# Mutating an antibody Fv against a plasmid stabilisation system protein

The surface covered by the binder consists of two helical stretches, the turn between them and a neighbouring loop. It belongs to a plasmid stabilisation system protein from Alphaproteobacteria.

Target sequence: MIISGPAARDLDEILDYIAADNPAAAERVYKAIETAVQKLPQYPGLGRNGRHPETRELSVPGLPYLVVYHTSPDAVTILAVFHGARDLARALRERGQPG

Starting antibody Fv: VH: QVQLQQSDAELVKPGASVKISCKASGYTSTYYIMHWVKQKPEQGLEWIGYIDNSFGVTKYNEKFKGKATLTADKSSSTAYMQLNSLTSEDSAVYFCKMAPPFYWGQGTTLTVSS VL: DIVMTQSQKFMSTSLGNRVSVTCKASQNVGKYLAWFQQKPGQSPKTLIYSASRRLSGVPDRFTGSGSGTDFTLTINNVQSEDLAEYFCQQARSEPSTFGGGTKLEIK

Backbone model:
């Protein structure tokens, strides 16, 4: 499993903002995201088809986060972590998607 | 943007219980912690505890265990704090505080008087 | 519990001056420190989180600095609307604890 640079920054931003108020809460959120994404190498189809071509989207149980990922025969690559669908569409356009 | 609206001021007798509400409105589809904070006149702020909006995790300042009970109704975006066995020492302004994002309620004044 | 000490309870200044409000933690809190403003009769408002990060909408004349145990809120070019009490709060360890406050007067 590969974590992209943009996805790593997304995680850092989410976790740092929570941790500013509550480091223990940030740790709980991190563990929930980690638990969800760690299933993907064995179950790459676990998420739904993504809004962007050749991507899939995994909802993190109990949290308002969406993990965007890509699968290949050799790896699962985490592309982004976002709040809700609204942020996802905008951020994917800004990250070099056509139009 | 989020707005936190707390329930109205309360005047109660010693030994009673009170339940203060804090309703979140606006953009609330994020992960947040709802904190409760006590402020007595001419005094600083004391952290009571929190409840999160996803896991239902509660944490209490040891000083307030048994005094305060924190709950939430996710469907109405409303957090509650129940204060039990009230004494004059519980007379204060009580705030809810969301974090993140960082917003404060307007405060609920509790007066415990014979 | 981590004790947060604001050694000056009252401060007086004039419009346009710079003022520094200090806060000392009894233990290392890293950068897990916030600053709040409370105007008379109002609820607190968060100014700074993570020791130095200003919230959106907070004037840039408010700056936070420090890490570990010693923290400062600096108000440059003090304005009349800055008449308030200022509190620090650590979020490193439970229970989260507040400083005793510093009341800023503008003469």
């Amino acid at each position: 499993m590969i974590i992209s640079g943009p996805a790593a920054r997304d995680l850092d931003e989410i976790l740092d903002y929570i941790a500013a108020d509550n480091p223990a809460a940030a740790e709980r959120v991190y563990k929930a995201i980690e638990t969800a994404v760690q299933k993907l190498p064995q179950y790459p189809g676990l998420g739904r088809n993504g809004r962007h071509p050749e991507t899939r989207e995994l909802s993190v149980p109990g949290l308002p986060y969406l993990v965007v990922y890509h699968t290949s025969p050799d790896a699962v690559t985490i592309l982004a972590v976002f709040h809700g669908a609204r942020d996802l569409a905008r951020a994917l356009r800004e990250r070099g998607q056509p139009g | 943007q989020v707005q936190l609206q707390q329930s109205d001021a309360e005047l109660v007798k010693p030994g009673a219980s009170v339940k203060i509400s804090c309703k979140a409105s606006g953009y609330t589809s994020t992960y947040y912690i709802m904190h409760w904070v006590k402020q007595k006149p001419e005094q600083g702020l004391e952290w009571i505890g929190y409840i999160d909006n996803s896991f239902g995790v509660t944490k209490y300042n040891e000083k307030f265990k048994g005094k305060a009970t924190l709950t939430a109704d996710k469907s109405s975006s409303t957090a509650y704090m129940q204060l039990n066995s009230l004494t004059s020492e519980d007379s204060a302004v009580y705030f809810c505080k969301m974090a993140p994002p960082f917003y404060w309620g307007q405060g609920t004044t509790l007066t415990v008087s014979s | 519990d981590i004790v947060m000490t604001q050694s000056q309870k009252f401060m007086s200044t004039s419009l346009g001056n710079r003022v520094s409000v200090t806060c000392k933690a009894s233990q290392n809190v890293g950068k897990y420190l916030a600053w709040f403003q409370q105007k008379p009769g109002q609820s607190p408002k968060t100014l700074i989180y993570s020791a130095s990060r200003r919230l959106s909408g907070v004037p840039d004349r408010f700056t936070g600095s420090g890490s570990g145990t010693d923290f400062t809120l600096t108000i440059n070019n003090v304005q009349s609307e800055d008449l308030a009490e200022y509190f620090c709060q650590q979020a490193r360890s439970e229970p989260s604890t507040f400083g005793g406050g510093t009341k800023l007067e503008i003469k």

All structures and binding effects here are computed predictions, not laboratory measurements. Numbering is sequential along each chain. Binder residues are marked VH or VL, and unmarked residues belong to the target. Each round mutates the reference, the best design so far.

## Round 1: VH A99G and VL L55Q

Problem: VH A99 in CDR-H3 rests against D21, while VL L55 in CDR-L2 has no steady target contact. What happens with glycine and glutamine?

Solution: The pair is predicted to strengthen binding and becomes the reference. VH G99 only grazes D21, and VL Q55 makes no lasting contact. VH F102 now meets D21 and VH D52 forms a salt bridge with R28, though VL Y49 leaves A20. Removing a methyl group may let the loop settle around D21.

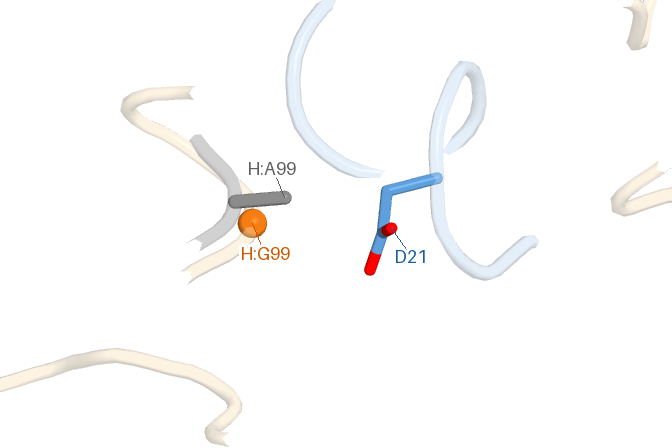
VH A99G beside D21, with the old side chain gray, the new one orange and target residues blue. The close-ups each come from a single predicted structure, whose polar contacts are dashed; the text goes by what most predictions agree on, which may be fewer bonds.

## Round 2: VH G99E and VL Y49D

Problem: VH G99 lies near D21, and framework residue VL Y49 leans on Y17. How do acids fare here?

Solution: Predicted binding weakens sharply, so the reference stands. The model cannot place the binder reliably. Glutamate may crowd and repel D21, while aspartate removes an aromatic partner for Y17.

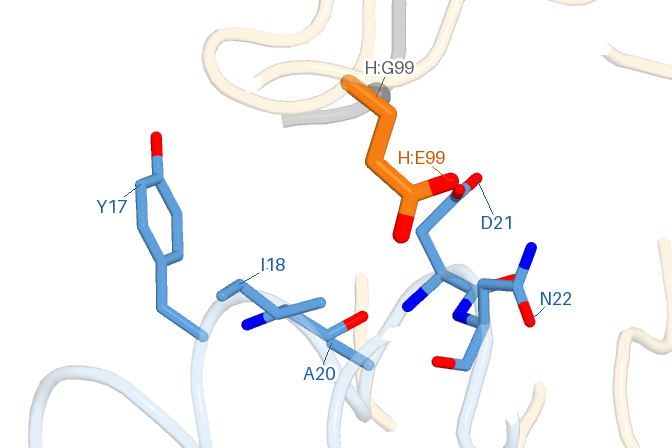
VH G99E overlaid on the earlier pose, near Y17, D21 and N22.

## Round 3: VH I33H and VH G99R

Problem: VH I33 in CDR-H1 touches A25, and VH G99 skims D21. What do histidine and arginine bring?

Solution: The mutations are predicted to weaken binding greatly and are dropped. No dependable pose emerges. Arginine complements the charge of D21 but may not fit, and histidine is a polar substitute beside A25.

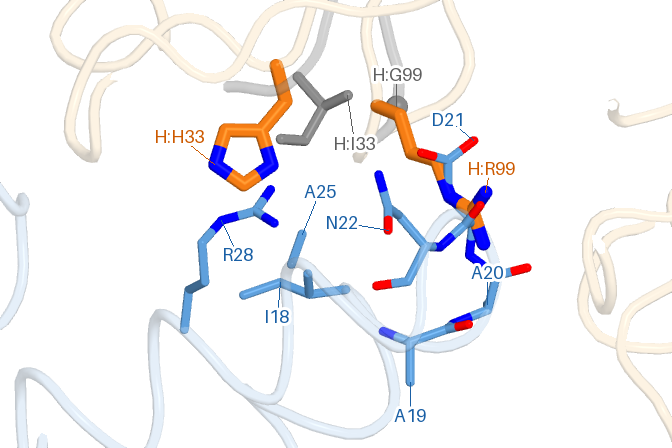
VH I33H and VH G99R overlaid on the earlier pose, near D21, N22 and A25.

## Round 4: VH Y50V and VH G99T

Problem: VH Y50 in CDR-H2 lies against N22 and hydrogen-bonds to R28, while VH G99 brushes D21. What follows from two β-branched replacements?

Solution: A large predicted weakening leaves the reference unchanged. VH T99 hydrogen-bonds to D21, and VL R53 gains a salt bridge with D16, but VH V50 loses R28 and hardly reaches N22. Losing tyrosine's reach and hydroxyl may outweigh the gains.

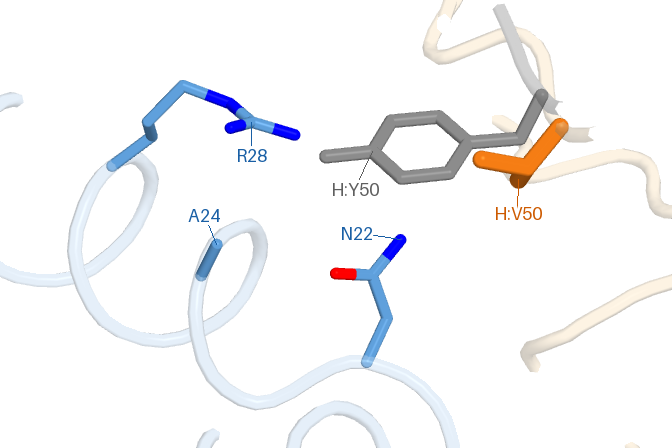
VH Y50V with N22, A24 and R28.

## Round 5: VH Y50W and VH P100F

Problem: VH Y50 engages N22 and R28, and VH P100 in CDR-H3 sits against Y17 and I18. How do larger rings compare?

Solution: They are predicted to weaken binding and are not kept. VH W50 only brushes its partners, VH F100 keeps Y17 but loses I18, and the VH D52 salt bridge disappears. Disrupted polar contacts around R28 are a plausible cause.

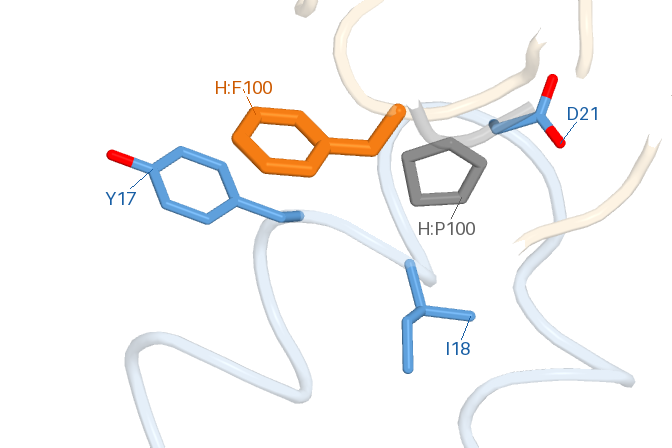
VH P100F with Y17, I18 and D21.

## Round 6: VH Y31W and VH P101G

Problem: VH Y31 in CDR-H1 contacts V29, L63 and P64, while VH P101 in CDR-H3 grazes Y17. What if one grows and the other shrinks?

Solution: Binding is predicted to strengthen, making this the reference. VH W31 keeps those partners and adds I18 and Y65. VH G101 remains marginal, VL K31 gains a salt bridge with D16, and VH P100 leaves I18. The broader ring probably suits this hydrophobic patch, although glycine may contribute too.

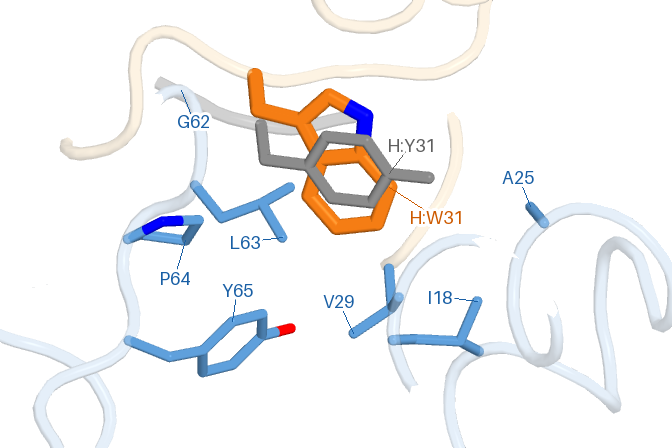
VH Y31W among I18, V29, L63, P64 and Y65.

## Round 7: VH H35K and VL S50F

Problem: VH H35 in CDR-H1 hydrogen-bonds to D21, and VL S50 in CDR-L2 skims A20. What do lysine and phenylalanine change?

Solution: The model predicts weaker binding, and the reference stays. VH K35 forms a salt bridge and a hydrogen bond to the backbone of D21, and VL F50 meets D16. However, VH I33 loses A25, and VH F102 loses A20 and D21. The new contacts may come at the expense of close fit.

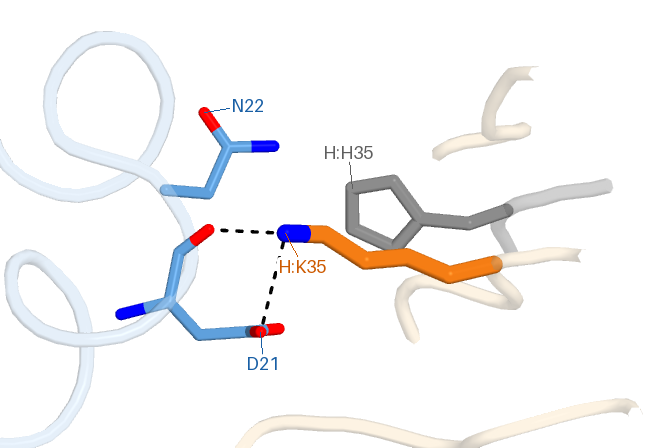
VH H35K with D21 and N22.

## Round 8: VH F102Y and VL Y32W

Problem: VH F102 in CDR-H3 covers Y17, A20 and D21, while VL Y32 in CDR-L1 touches A19. What comes of exchanging these aromatics?

Solution: The exchange is predicted to weaken binding and is set aside. VH Y102 adds a hydrogen bond to the Y17 backbone, and VL W32 adds A20. These contacts do not explain the decline.

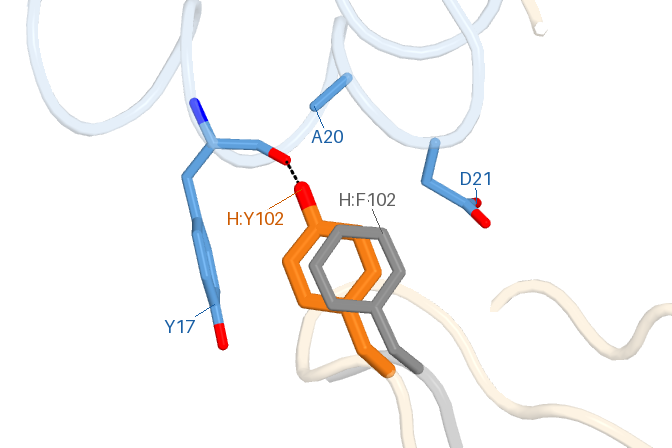
VH F102Y with Y17, A20 and D21.

## Round 9: VH G99K and VH P100Y

Problem: VH G99 borders D21, and VH P100 rests on Y17. How does the loop respond to lysine and tyrosine?

Solution: Much weaker binding is predicted, so neither carries forward. The binder's placement becomes uncertain. Added bulk and the loss of proline's constraint could both distort CDR-H3.

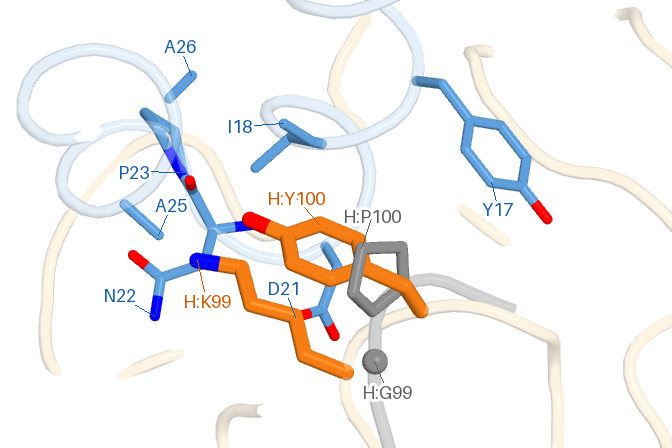
VH G99K and VH P100Y overlaid on the earlier pose, near Y17, I18 and D21.

## Round 10: VH T30D and VL S96N

Problem: Neither VH T30 in CDR-H1 nor VL S96 in CDR-L3 contacts the target consistently. What effect do aspartate and asparagine have?

Solution: Together they are predicted to strengthen binding, giving a new reference. Neither gains a steady contact, but VH Y50 adds a hydrogen bond to N22. The benefit may be indirect, through loop positioning.

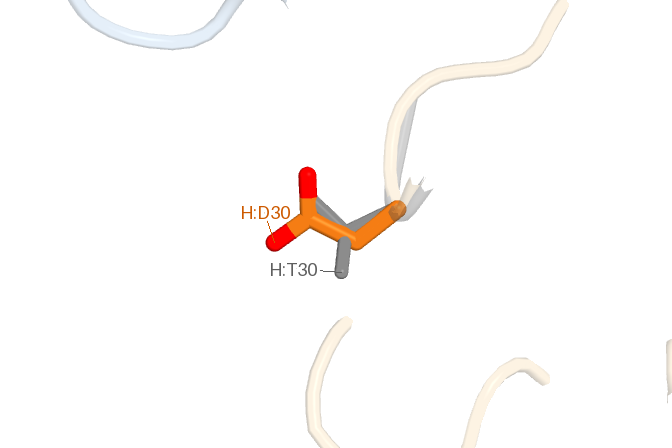
VH T30D, with no target residue close enough to draw.

## Round 11: VH Y50F and VH F55D

Problem: VH Y50 hydrogen-bonds to N22 and R28, while VH F55 in CDR-H2 lies across R28, V29, A32 and L63. What happens when one loses its hydroxyl and the other becomes acidic?

Solution: Predicted binding weakens severely, and the reference holds. VH F50 loses its hydrogen bonds, VH D55 disengages, and VH S54 no longer bonds to the G62 backbone. Aspartate probably cannot replace a ring on this largely nonpolar surface, though either mutation could dominate.

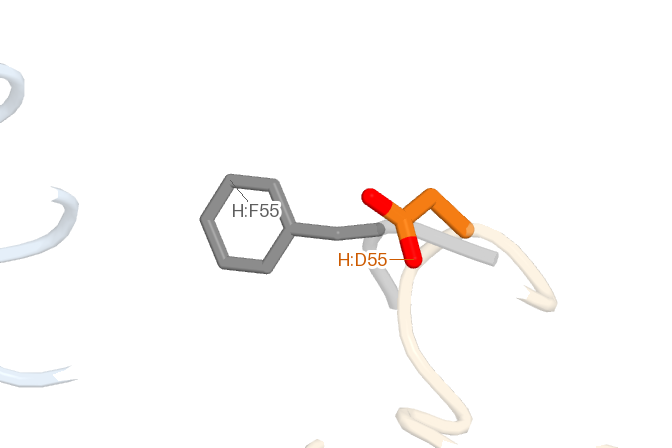
VH F55D with the old binder overlaid on the new pose and no target residue close enough to draw.

## Round 12: VH G99W and VH G101T

Problem: VH G99 grazes D21, and the VH G101 backbone now hydrogen-bonds to Y17. What if both acquire side chains?

Solution: This is predicted to weaken binding drastically and is discarded. The model finds no trustworthy arrangement. Tryptophan probably lacks room, and threonine may alter the backbone near Y17.

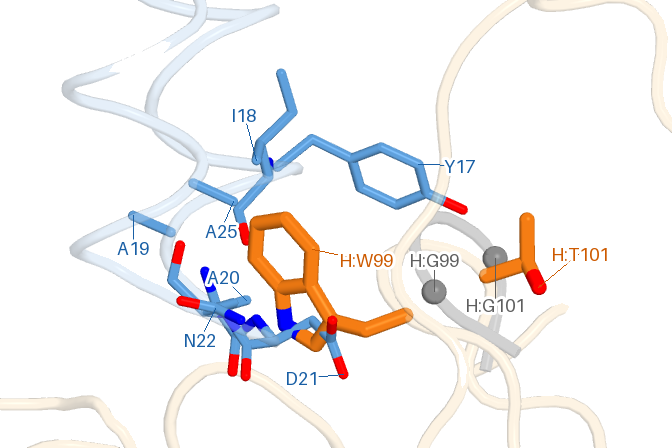
VH G99W and VH G101T overlaid on the earlier pose, near Y17, I18 and D21.

## Round 13: VH Y50R and VH G99Q

Problem: VH Y50 bonds to N22 and R28, and VH G99 adjoins D21. How do long polar side chains fare?

Solution: The reference remains, as predicted binding is far weaker. The pose is unresolved. Arginine may repel R28, while glutamine may crowd D21.

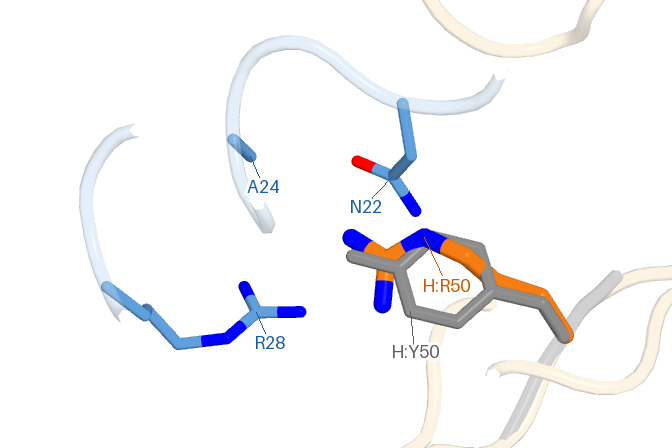
VH Y50R overlaid on the earlier pose, near N22, A24 and R28.

## Round 14: VH I33W and VL R92H

Problem: VH I33 contacts N22 and A25, while VL R92 in CDR-L3 brushes P23. What do tryptophan and histidine offer?

Solution: The pair is predicted to weaken binding and is not retained. VH W33 adds I18 and a hydrogen bond to D21, while VL H92 stays peripheral. The richer contacts leave the result unexplained.

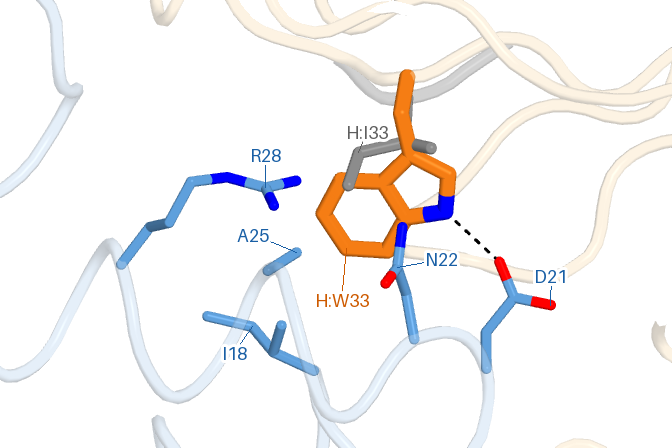
VH I33W with I18, D21, N22 and A25.

## Round 15: VH H35Y and VH K97I

Problem: VH H35 hydrogen-bonds to D21, and VH K97 in CDR-H3 forms a salt bridge with it. What follows from tyrosine and isoleucine?

Solution: Binding is predicted to weaken steeply, and the reference is kept. No reliable complex emerges. The enclosed acid probably suffers without its positive partner, and tyrosine may crowd it.

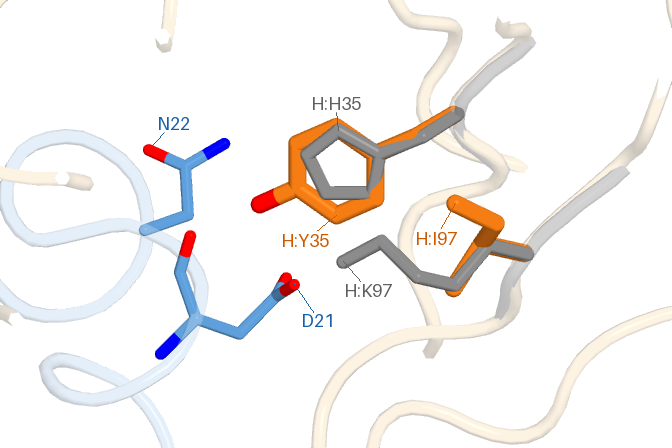
VH H35Y and VH K97I overlaid on the earlier pose, near D21 and N22.

## The final design

The round 10 design is best overall, carrying VH T30D, Y31W, A99G and P101G with VL L55Q and S96N. Its interface is confidently modelled, and its predicted binding is much stronger than that of the start.

Final sequence: VH: QVQLQQSDAELVKPGASVKISCKASGYTSDWYIMHWVKQKPEQGLEWIGYIDNSFGVTKYNEKFKGKATLTADKSSSTAYMQLNSLTSEDSAVYFCKMGPGFYWGQGTTLTVSS VL: DIVMTQSQKFMSTSLGNRVSVTCKASQNVGKYLAWFQQKPGQSPKTLIYSASRRQSGVPDRFTGSGSGTDFTLTINNVQSEDLAEYFCQQARSEPNTFGGGTKLEIK

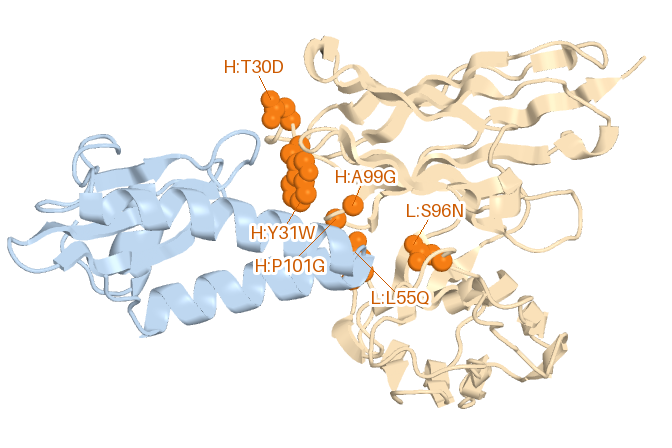
The final complex, with the target pale blue, the binder pale orange and side chains that differ from the start as orange spheres.

## What this target wants

Every round combines mutations, so preferences at single positions are inferences. Around D21, the predictions favor histidine at VH 35 as a hydrogen-bond partner, lysine at VH 97 for charge, and glycine at VH 99 for room. At N22 and R28, they favor the ring and hydroxyl of VH Y50, supported by acidic VH D52.

The hydrophobic surface around I18, V29, A32, L63 and P64 suits aromatic VH W31 and VH F55, with aliphatic VH I33 beside A25. Along the helix from Y17 to D21, the favored residues are VH P100, G101 and F102 with VL Y32 and Y49.

The predictions argue against side chains larger than alanine at VH 99, replacing VH Y50, and exchanging contacting aromatics for acids. They also caution against adding bulk or charge merely to gain contacts, since several designs with new hydrogen bonds or salt bridges have weaker predicted binding.